Editing a minibinder against [ribosomal protein bS18]-alanine N-acetyltransferase

The target is [ribosomal protein bS18]-alanine N-acetyltransferase from Pseudomonadota.

Target sequence: MSDVDVASAADAMMRPMEKGDIPTVMKIELLAYPQPWEVQVMEKCLQTTHYHCFVLEVAGKIEGYLFMSVVVGEMHILNICISPSIQGKGWGRELLHRTFDLAANQYQANMCFLEVRPSNTSALALYESEGFSEIGMRKNYYPASNGREDALVMAKSIIS

Starting minibinder sequence: MYELYFDETPEEYLKRNLGERIRYLKKLKKRGKFKKVEKLLKKIEKKYKKYFDVEKFLEKIDE

All structures here are modeled, so every effect on binding is a prediction, not a measurement.

The first design makes the edit E3Q in the binder's N-terminal loop, where E3 rests against target Y141 and hydrogen-bonds to it through the backbone. Binding-wise, the variant is predicted to be impaired relative to the start. It has no reliable pose to inspect, but glutamine could keep the backbone bond, so the lost charge may matter.

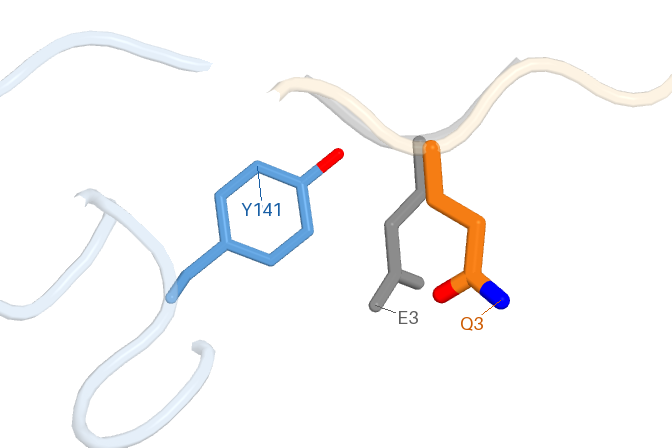
Binder edit E3Q beside target Y141, with the old side chain gray, the new one orange and the target blue. Each close-up shows one of several predicted models, with close polar atoms joined by dashes; the text counts only contacts that most of the models share.

Again from the start, N17F changes a helix 1 residue that only grazes target H76 and R138. Upon this edit, the complex is expected to form less readily. The binder's placement becomes uncertain, perhaps because a phenyl ring is too bulky for this partly polar spot.

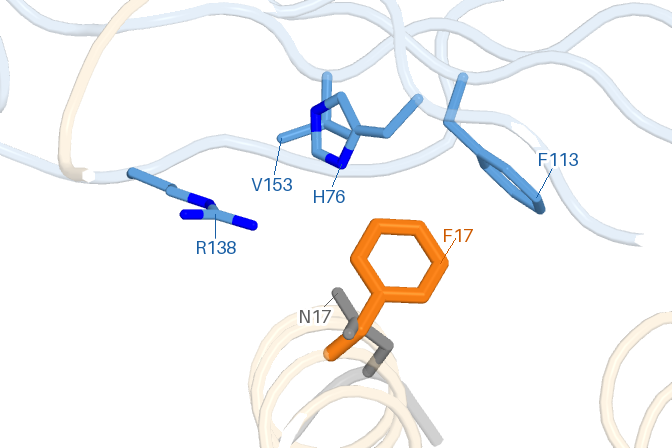
Binder edit N17F among target H76, F113, R138 and V153.

The next design combines M1Q, P10R and R31S. The backbone of binder M1 hydrogen-bonds to target W37, while in helix 1, P10 brushes target V71 and V72 and R31 hydrogen-bonds to target S133. With these edits, computed binding comes out far weaker than for the running best, still the start. No dependable pose emerges, and the three effects cannot be separated.

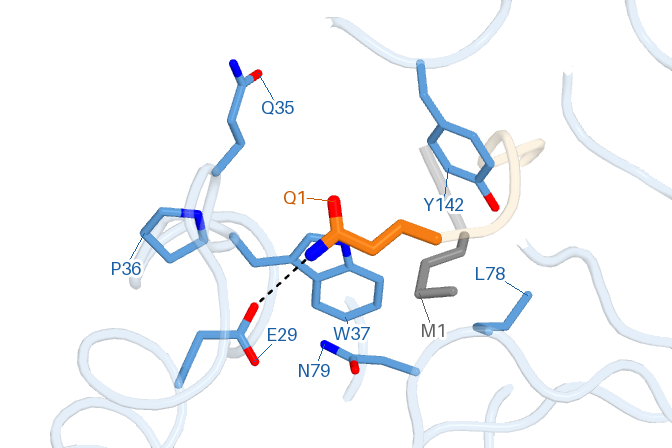
Binder edit M1Q near target W37, L78 and Y142.

M1K, Y24Q and K47I change the first residue again, along with both long helices. Binder Y24 lies against target M111, I135, A155 and K156 and hydrogen-bonds to the S157 backbone; binder K47 touches target V72. Following these edits, predicted binding is reduced. The pose is unresolved, though removing an aromatic ring from a largely nonpolar patch is a plausible contributor.

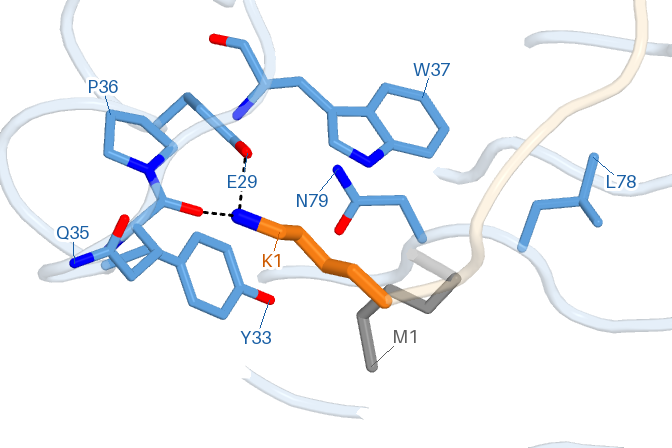
Binder edit M1K near target E29, W37 and L78.

Y13W replaces a helix 1 tyrosine that sits against target V71, V72, E74 and H76, hydrogen-bonding to the latter two. In binding terms, the variant is predicted to be severely impaired. It finds no convincing placement, and I suspect the larger indole cannot reproduce the fit of the ring and its hydroxyl.

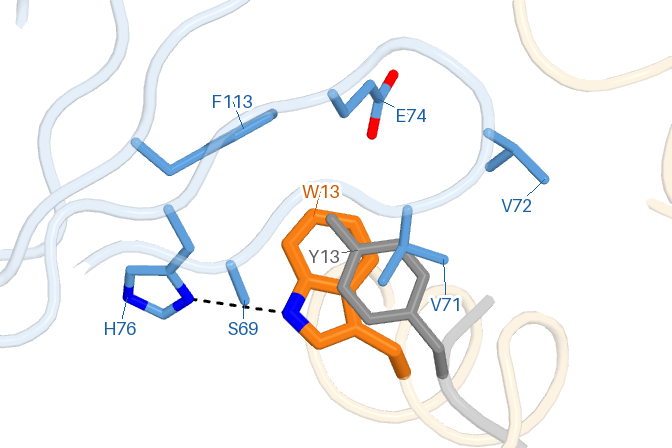
Binder edit Y13W with target V71, V72, E74 and H76.

Y5W, R21E and R23E come together. The backbone of binder loop residue Y5 hydrogen-bonds to target H50 and Y51. In helix 1, R21 touches target F113 and forms a salt bridge with target E74, and R23 hydrogen-bonds to the target's I135 backbone. Upon these edits, the complex is expected to form much less readily. Repulsion between binder E21 and target E74 could contribute, but there is no trustworthy pose to check.

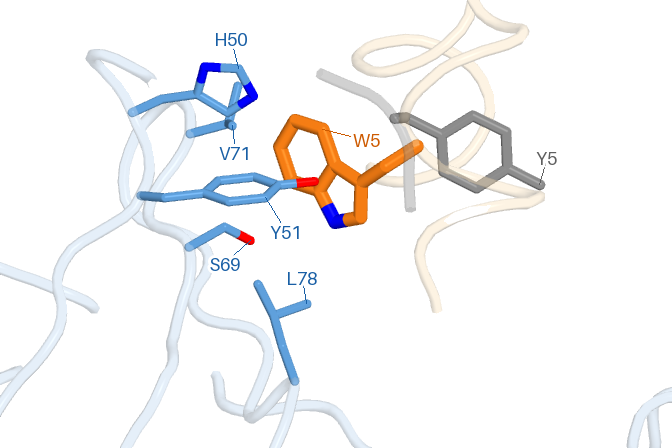
Binder edit Y5W, laid onto the earlier design's pose, near target H50 and Y51.

E8L alters a binder loop residue in only glancing contact with target H50. With E8L, modeled binding comes out weaker than for the running best. The pose is uncertain, and so slight a contact does not explain the loss.

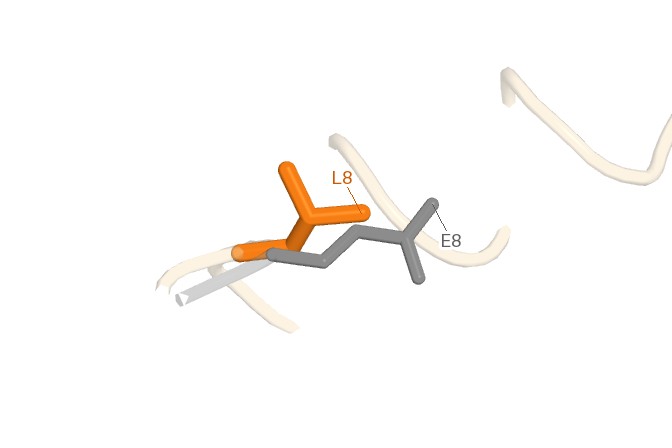
Binder edit E8L, with no target residue near enough to draw.

R23L, made alone, replaces the helix 1 arginine that reaches the backbone of target I135. Following this edit, predicted binding is reduced, so the start remains the running best. No clear pose results, but leucine's side chain cannot donate that hydrogen bond, which may be the cost.

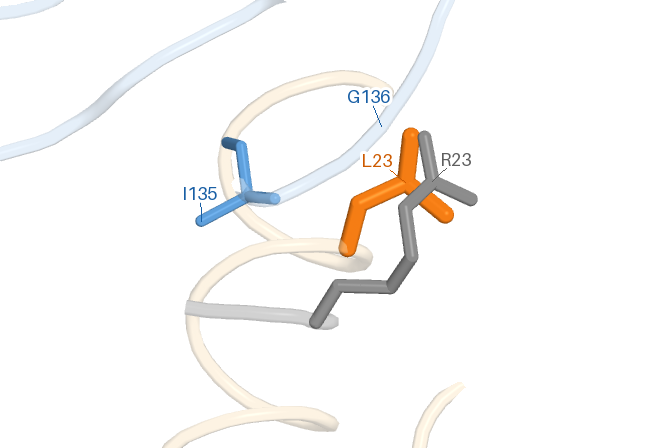
Binder edit R23L beside target I135 and G136.

P10I, R21L and Y24F all fall in helix 1. They replace the proline near target V71 and V72, the arginine paired with target E74, and the tyrosine bonded to the target's S157 backbone. Binding-wise, this variant is predicted to be greatly improved, and it becomes the running best. Binder I10 now sits against target V72, and binder L21 against target M111. Binder F24 keeps the ring's contacts and touches target S157 without the hydrogen bond. Better nonpolar packing probably outweighs the lost polar bonds, though no single edit can take the credit.

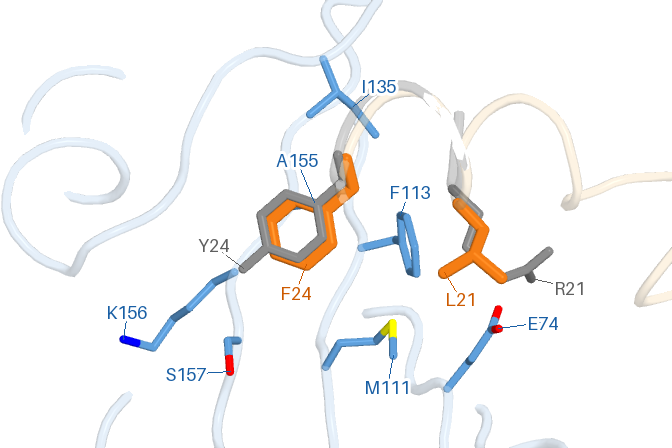
Binder edits Y24F and R21L with target E74, M111, F113, I135 and S157.

On that background, L4R replaces a loop leucine nestled against target W37 and L78. Upon L4R, the complex is expected to form far less readily. The arginine leaves both partners and touches target V41 instead, suggesting that this hydrophobic site accommodates a long, charged side chain poorly.

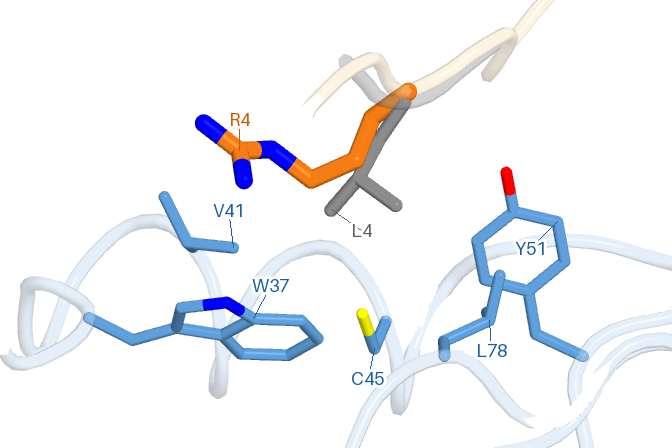
Binder edit L4R among target W37, V41 and L78.

K36E reverses the charge of a helix 2 residue that leans on target S157. With K36E, computed binding comes out stronger than for the running best, and the edit is carried forward. The glutamate adds a hydrogen bond to S157, binder K47 gains one to the target's Q108 backbone, and binder I10 reaches target V71, although binder Y13 loses target V72. The new bonds may seat this lysine-rich helix better.

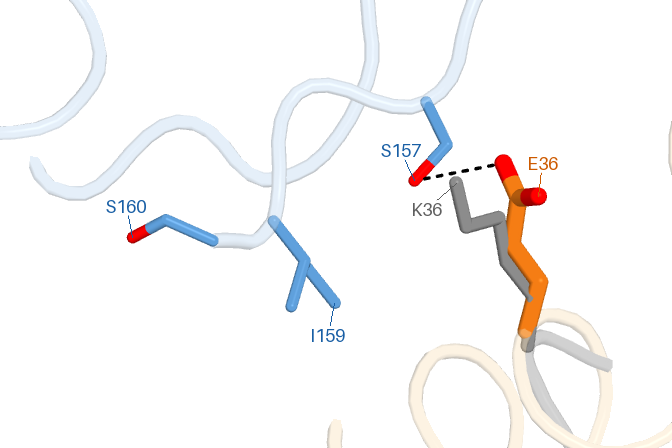
Binder edit K36E beside target S157, I159 and S160.

Y13N shortens the binder tyrosine that touches target V71 and hydrogen-bonds to target E74 and H76. Following Y13N, predicted binding is sharply reduced. The asparagine keeps only V71, and binder N17 and Y48 also lose their hold on target E74. Since tryptophan fared badly too, the site seems to need tyrosine's particular reach and hydroxyl.

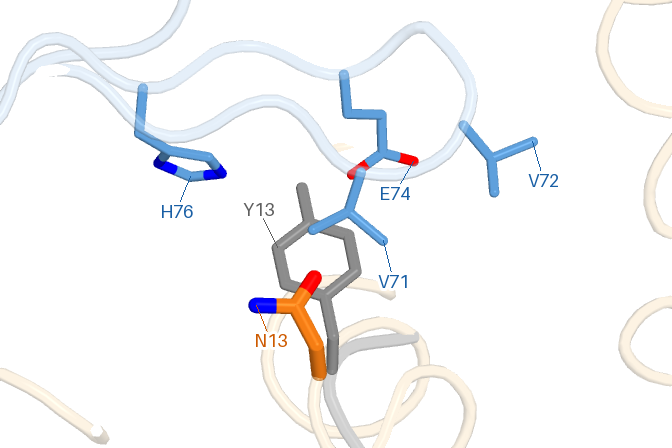
Binder edit Y13N with target V71, V72, E74 and H76.

E20D trims a helix 1 glutamate that touches target F113 and V153 and pairs with target R138, while lying near the like charge of target E115. For binding, the variant is predicted to be improved, and it becomes the running best. Aspartate keeps the salt bridge, rests on target F113 and I135, and is no longer close to E115. Binder L21 and F24 also reach F113, though binder R23 loses its hydrogen bond to I135. Less repulsion and closer packing are the likely reasons.

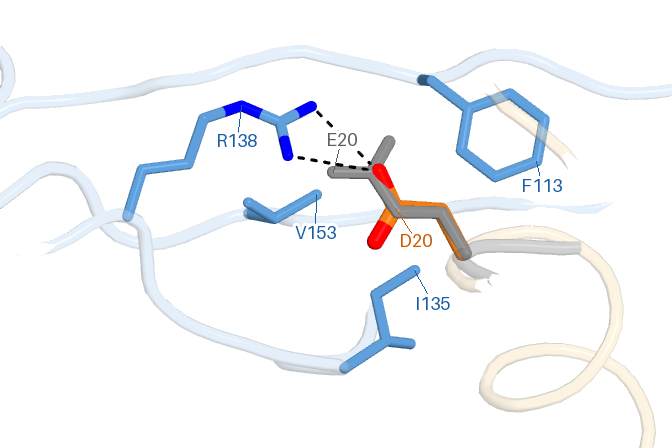
Binder edit E20D among target F113, I135, R138 and V153.

Another design combines E3K, K43E and V54F. Binder E3 contacts target Y141, K43 in binder helix 2 lies against target N110 and I159, and V54 in binder helix 3 has no lasting target contact. Upon these edits, the complex is expected to form about as readily, and they are not kept. The new residues at 3 and 43 retain the old contacts, and F54 stays off the interface. Charge may matter little here, unless effects cancel, so lost charge alone is a doubtful explanation for E3Q.

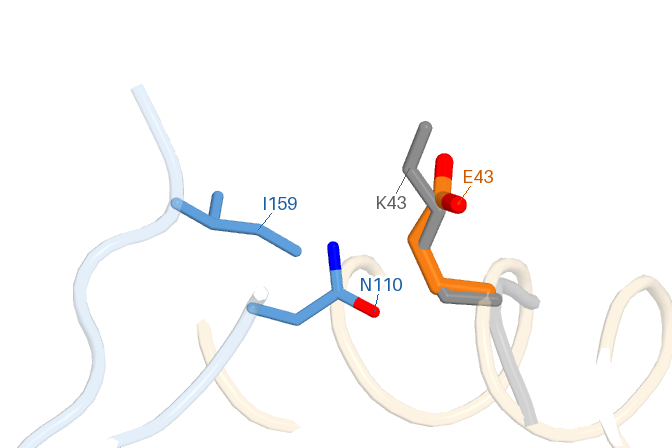
Binder edit K43E beside target N110 and I159.

E36H replaces the helix 2 glutamate that hydrogen-bonds to target S157. With E36H, modeled binding comes out far weaker than for the running best. Histidine keeps that bond and even adds contact with target I159, but binder K47 loses its bonds to target Q108 and N110, and binder F24 leaves target F113. Glutamate may therefore beat both histidine and lysine through its charge or its effect on helix placement, beyond any local bond.

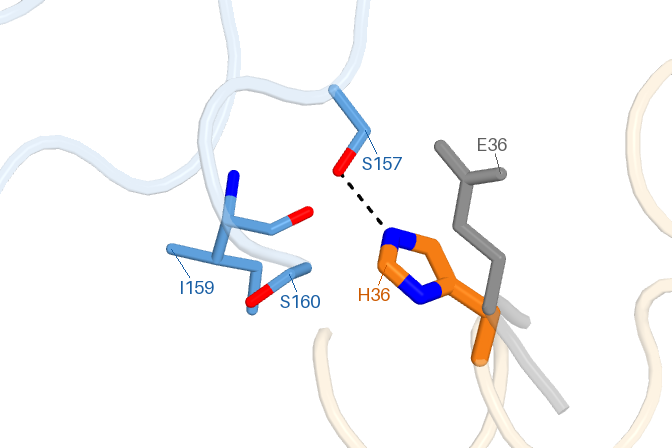
Binder edit E36H beside target S157, I159 and S160.

Y2P, E3K and L28I come next. Binder Y2 lies along target Y141, Y142 and P143 and, like its neighbor E3, makes a backbone hydrogen bond to Y141; L28 in binder helix 1 has no consistent target contact. Following these edits, predicted binding is greatly reduced, with no reliable pose. Y2P is the natural suspect, since proline removes both the aromatic ring and the backbone NH, and E3K was tolerated in other company. No design isolates it, however.

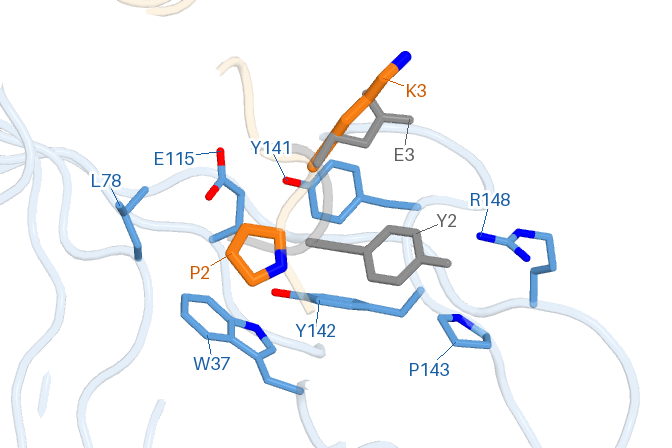
Binder edits Y2P and E3K near target Y141, Y142 and P143.

The overall best design carries P10I, E20D, R21L, Y24F and K36E, and is predicted to bind far better than the start, with a confidently modeled interface.

Final sequence: MYELYFDETIEEYLKRNLGDLIRFLKKLKKRGKFKEVEKLLKKIEKKYKKYFDVEKFLEKIDE

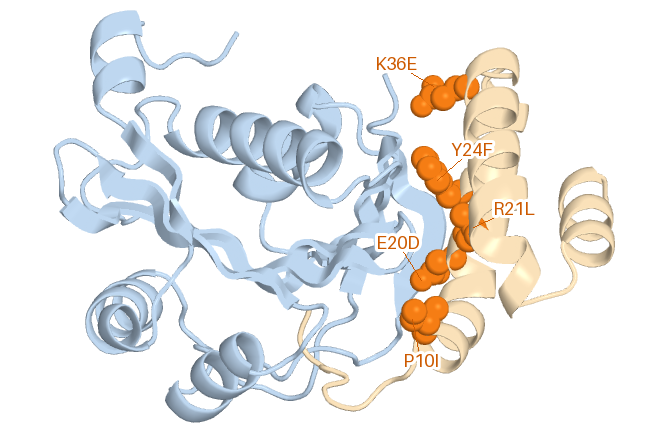
The whole final complex, with the target pale blue, the binder pale orange and side chains that differ from the start as orange spheres.

The predictions favor a binder whose N-terminal loop lays hydrophobic side chains on the target: Y2 on target Y141 to P143, L4 on target W37 and L78, and the unedited F6 on target C45 and Y51. In helix 1 they favor tyrosine at 13, bonded to target E74 and H76, and a short acid at 20 that pairs with target R138 while avoiding target E115. Nonpolar residues at 10, 21 and 24 are favored as a set, covering target V71, M111, F113 and I135. In helix 2 they favor glutamate at 36 against target S157, with binder K47 reaching target Q108 and N110.

On the binder, the predictions argue most strongly against arginine at 4, tryptophan or asparagine at 13, and histidine at 36. They also disfavor E3Q, E8L, N17F and R23L in the starting design and, less certainly, proline at 2 or an acid at 21.